Client: Which surface does my minibinder cover on its target, a DUF1330 domain-containing protein from Litoribrevibacter?

Target sequence: MAYEIHVGVRVEDEAGYQAYREGMYPILQKYQGDFVFDLSVDKLLKSPLEEAVNRVFIIRFCDQAKKEAFFSDPEYLAVRQQYFEPSVGYSAMLRAYDVESGIEG

Starting binder: NDEGLSPRERFEKKKKEEFVAFVKRMNARRNAILRILERFFGGLAKRNGKNAELILKILRILKRIVRKIISKIVMRRARKFKKEIQ

Consultant: Its two helices lie mainly across the target's helical stretch from P74 to E85, and also reach G89 and the charged R10, E12 and E51. All structures and effects on binding here are computed estimates, untested by experiment.

Client: Does V23M impair binding to the target?

Consultant: Yes, binding is predicted to suffer. V23, in the binder's first helix, rests against target L77. With methionine there is no reliable bound model, so poor room for the longer side chain is only an inference. The starting binder remains the current lead.

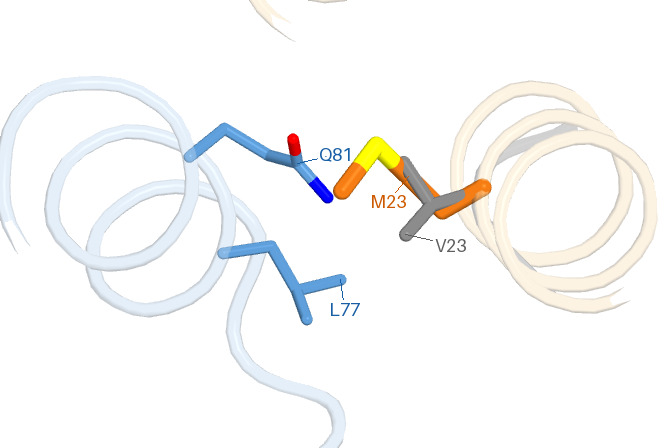
V23M beside target L77 and Q81, with the old side chain gray, the new one orange and target residues blue. In every panel, a dashed line is a polar contact in that particular model; the text follows the consensus of the predictions, so the two can differ.

Client: Is the binder's A78Y mutant worth synthesizing for tighter binding?

Consultant: Yes, likely worth it: predicted binding is far better. The alanine in the second helix has no lasting contact, whereas tyrosine reaches the target's P74, E75 and A78. Its broad ring probably covers surface that a methyl group leaves bare. Binder F19 also gains contact with target L77, and binder S71 a hydrogen bond to the target's Q81 side chain. This becomes the current lead.

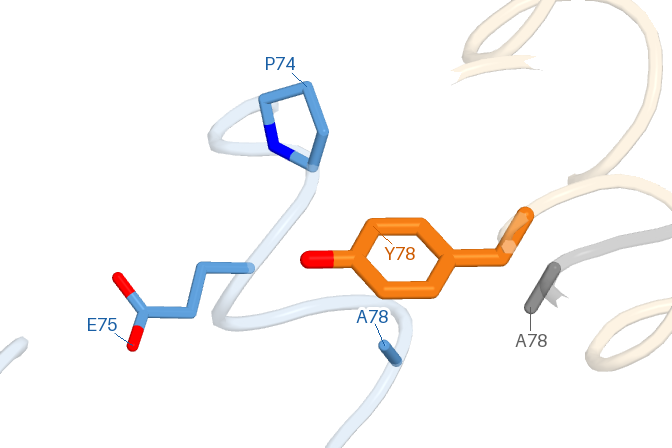
Binder substitution A78Y with target P74, E75 and A78.

Client: Rate R64S plus F81Y as positive, negative or null for affinity.

Consultant: Null, by prediction. In the second helix, R64 only grazes target D13 and P86, so serine has little to lose by making no stable contact. Either aromatic ring at binder position 81 lies against target P74. Neither substitution is kept.

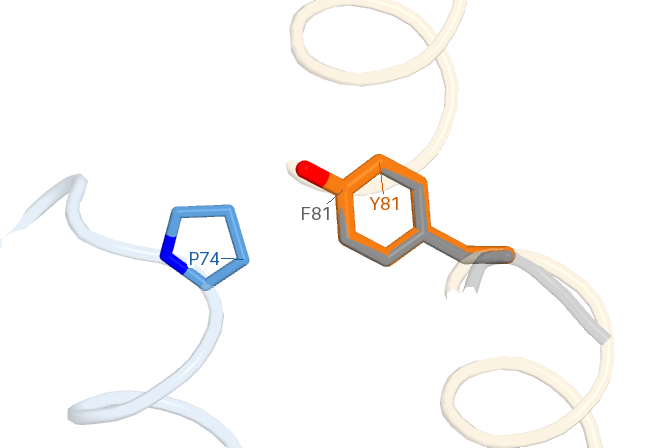
F81Y shown with target P74.

Client: Does the M75I mutant hold onto the target as well as the current lead?

Consultant: Yes, about as well in the model. Methionine in the second helix touches target A78, and isoleucine adds Q81 and Q82. Both are hydrophobic, and the wider contact brings no evident benefit, so M75 stays.

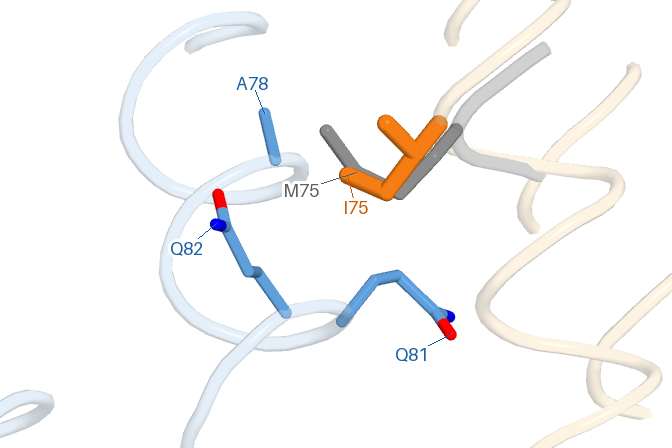
M75I with target A78, Q81 and Q82.

Client: Do V23S and R67A together impair binding?

Consultant: Yes, predicted binding is weaker. Serine only skims target L77, where valine sat snugly. Alanine gives up the arginine's contacts with target E85 and G89 and its hydrogen bonds to the V88 and G89 backbone. Either loss could matter, and this pair cannot separate them.

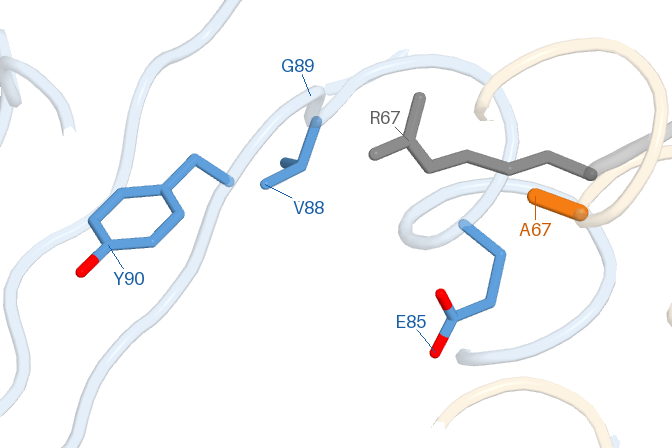
R67A with target E85, V88, G89 and Y90.

Client: Would M75R be worth making for a tighter binder?

Consultant: No, it is expected to bind far worse. The side chain leaves target A78 and lies against Q82 instead. A charged group is probably a poor replacement for methionine beside that small nonpolar residue.

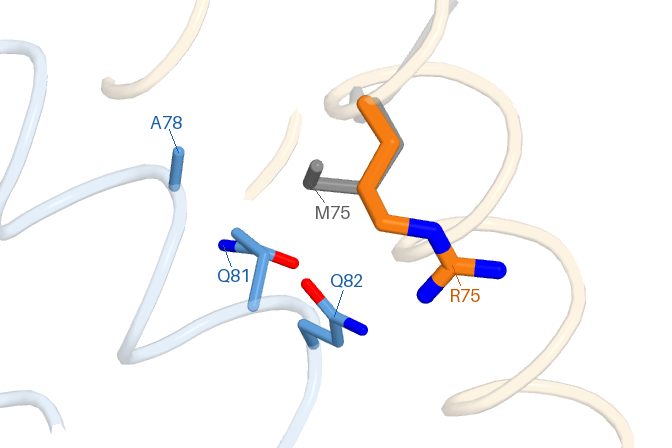
M75R with target A78, Q81 and Q82.

Client: How would you rate S71T with M75H for affinity?

Consultant: Strongly negative, the prediction says. Threonine keeps serine's hydrogen bond to the target's Q81 backbone and leans on that residue, but histidine loses target A78 and hardly reaches Q82. Binder R67 also loses its bond to the target's G89 backbone. A need for hydrophobicity at position 75 would fit, though threonine may share the blame.

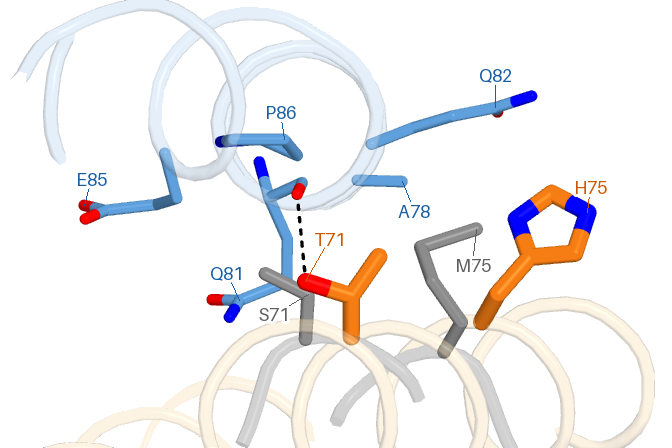
S71T and M75H with target A78, Q81, Q82, E85 and P86.

Client: Does the K16M mutant hold on as well as the current lead?

Consultant: No, it is predicted to hold less well. Lysine and methionine at this first-helix position both touch target P74, so the contacts don't explain the drop.

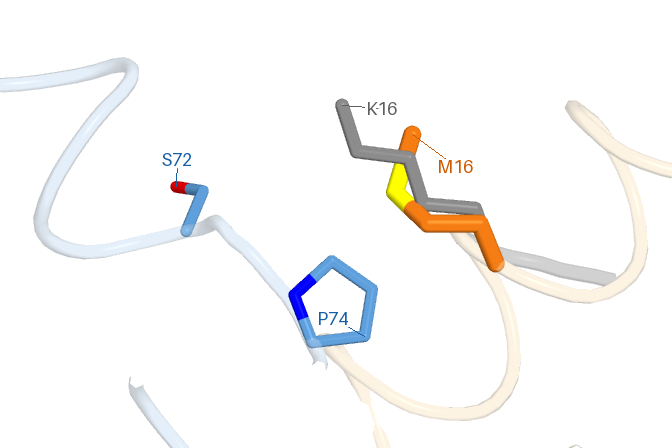
K16M with target S72 and P74.

Client: Does F81M impair binding?

Consultant: No, modelled binding is left about intact. Methionine loses the ring's contact with target P74, and binder Y78 slips off that proline too, while binder V20 moves onto it. The extra contacts that binder F19 and S71 gained earlier also go. The interface seems to tolerate this rearrangement, but F81 stays.

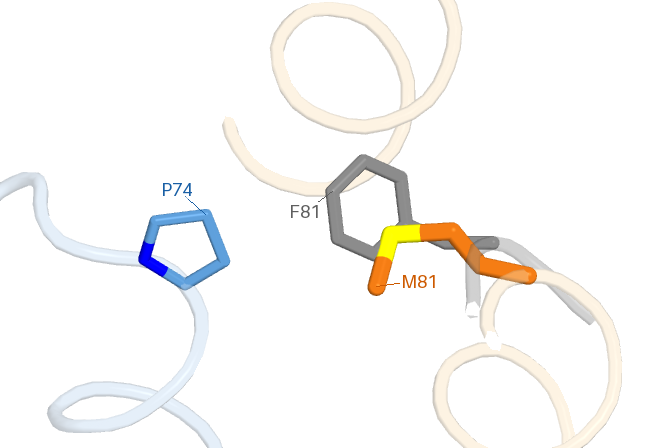
F81M shown with target P74.

Client: Is K16I worth synthesizing if I want higher affinity?

Consultant: Probably not, as predicted binding looks unchanged. Isoleucine meets target P74 as lysine does, although binder Y78 loses touch with target E75. Since isoleucine is also uncharged, loss of charge alone cannot account for the methionine result here.

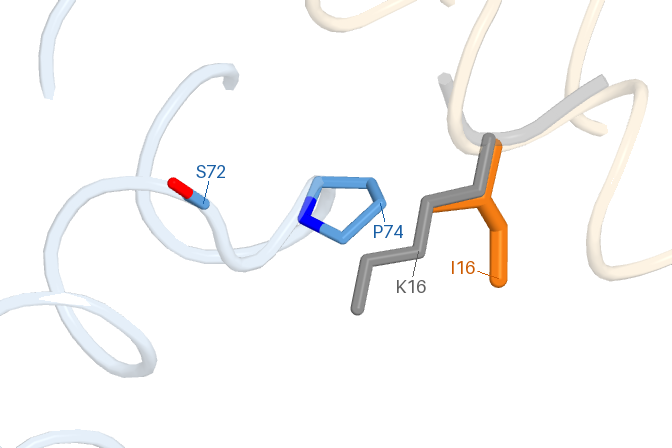
K16I with target S72 and P74.

Client: Is R30Y positive, negative or null for affinity?

Consultant: Negative, according to the model. R30, in the first helix, forms a salt bridge with target E85, while tyrosine finds no steady partner. Binder V23 also parts from target L77, and binder K63 from target E51 and R10. The charge pair may help seat the whole binder.

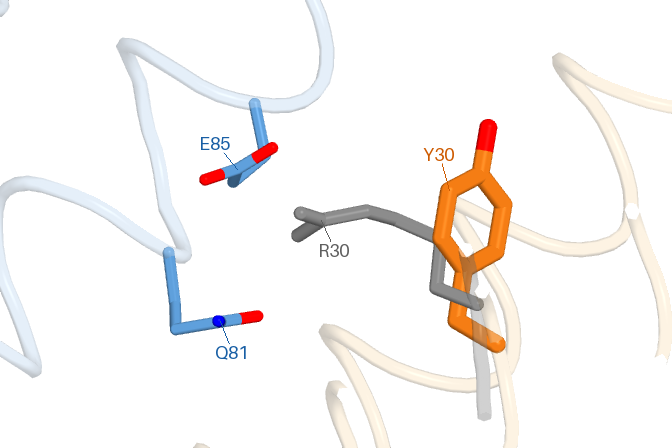
R30Y with target Q81 and E85.

Client: With E38N, does the binder hold on as well as before?

Consultant: Yes, and it is predicted to hold better. E38, in the first helix, puts a negative charge near target E51. Neutral asparagine only brushes that residue, so the gain probably comes from relieving repulsion. E38N joins A78Y in the current lead.

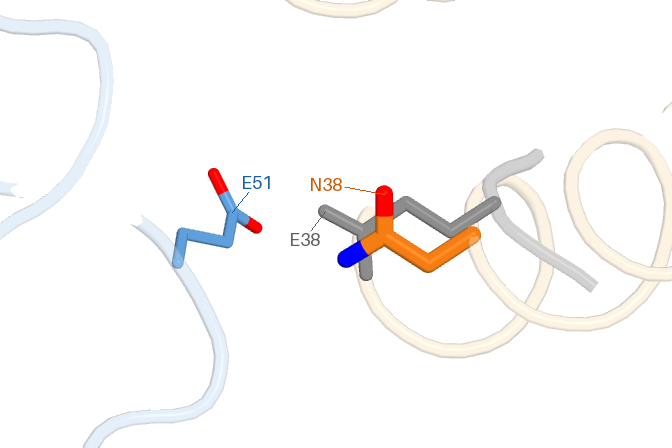
E38N shown with target E51.

Client: Does S71A weaken binding?

Consultant: No, computed binding is about the same. Serine's hydrogen bond to the target's Q81 backbone gives way to simple contact between alanine and Q81, and binder K68 picks up target P86. The bond appears replaceable, but the current lead stays as it is.

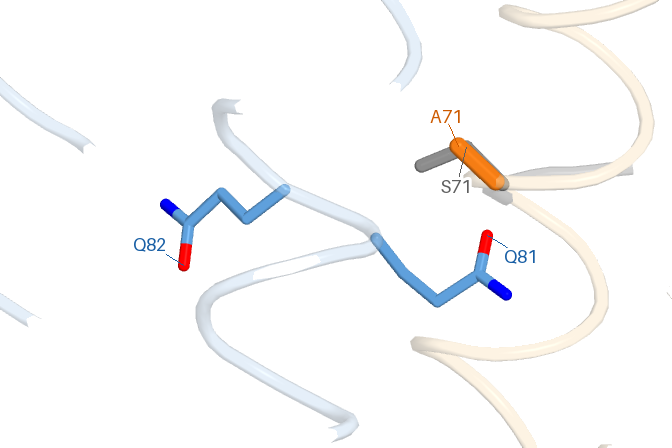
S71A with target Q81 and Q82.

Client: Is S71A combined with V74I worth making?

Consultant: Yes, likely so, since predicted binding improves. Alanine again trades the hydrogen bond for close contact with target Q81, and isoleucine, a helical turn away, meets Q81 as valine did, with an extra carbon. Binder K68 reaches target P86, while target E75 gains a hydrogen bond from binder Y78 and a salt bridge from binder K82. S71A alone is neutral, so isoleucine seems needed, perhaps to settle the helix. Both enter the current lead.

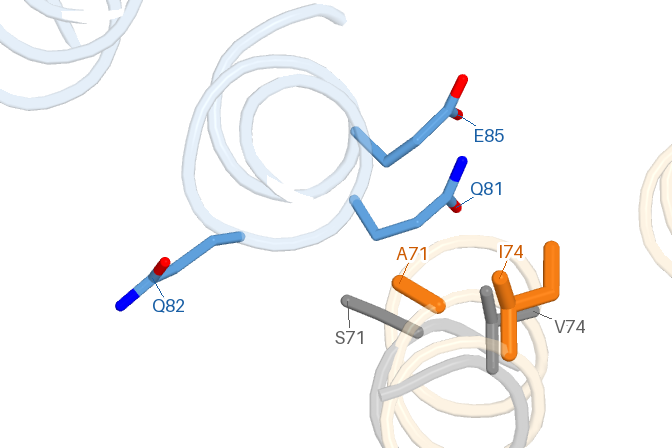
S71A and V74I with target Q81, Q82 and E85.

Client: Rate A71S for affinity, keeping I74.

Consultant: Negative, by prediction. Serine still touches target Q81 and regains the backbone hydrogen bond, yet binder Y78 and K82 lose their polar links to target E75. Alanine therefore seems to matter once I74 is present, suggesting that the two work together. A71 stays.

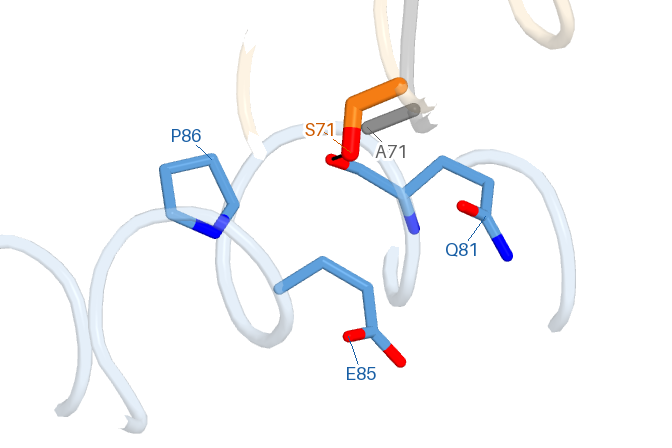
A71S with target Q81, E85 and P86.

Client: Does the V20I mutant still hold the target as well?

Consultant: Yes, about equally well in the model. Either side chain at this first-helix position sits against target S72. Binder N38 gains a hydrogen bond to target E51 without evident benefit, so V20 stays.

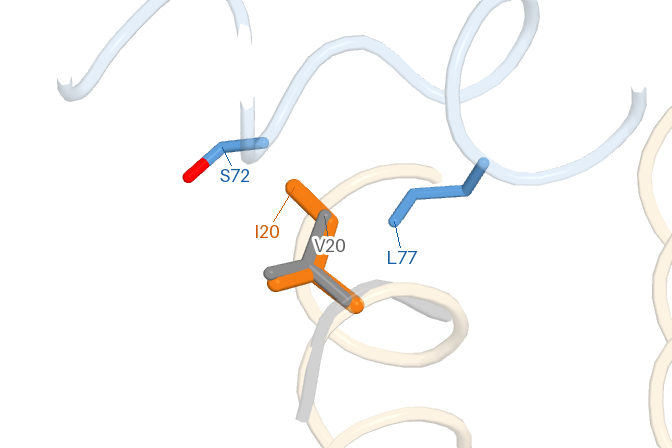
V20I with target S72 and L77.

Client: Which design comes out best overall?

Consultant: The one carrying E38N, S71A, V74I and A78Y. It is predicted to bind far better than the starting binder, with a confidently modelled interface.

Its sequence: NDEGLSPRERFEKKKKEEFVAFVKRMNARRNAILRILNRFFGGLAKRNGKNAELILKILRILKRIVRKIIAKIIMRRYRKFKKEIQ

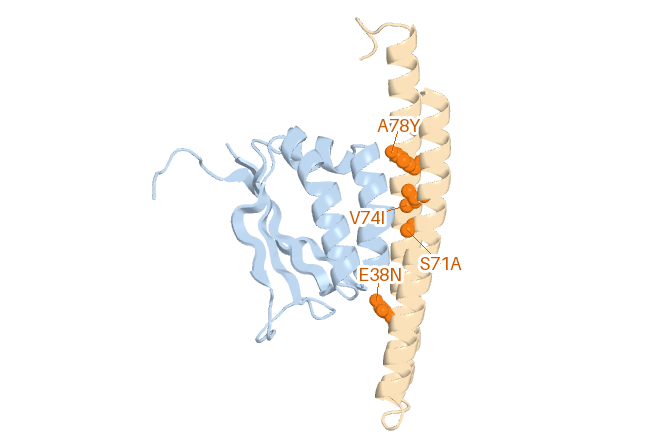
The whole final complex, target pale blue and binder pale orange, with side chains that differ from the start as orange spheres.

Client: What does this target want from a binder?

Consultant: The predictions favor nonpolar cover over the target's P74, L77 and A78. On the binder, that means tyrosine at 78, a hydrophobic methionine or isoleucine at 75, and valine retained at 23. Against target Q81, they favor a small alanine at 71 paired with isoleucine at 74.

Around that patch, they favor binder R30 facing target E85 and a neutral residue at 38 near target E51. Binder R67 is sensible to keep for its backbone contact, though its contribution is not isolated. Binder positions 20, 64 and 81 tolerate the substitutions tried, and 16 accepts isoleucine but not methionine.

They argue against arginine at 75, threonine at 71 combined with histidine at 75, methionine at 23, tyrosine at 30 and glutamate at 38. An added hydrogen bond is not automatically a gain, so judge it by what happens across the rest of the interface.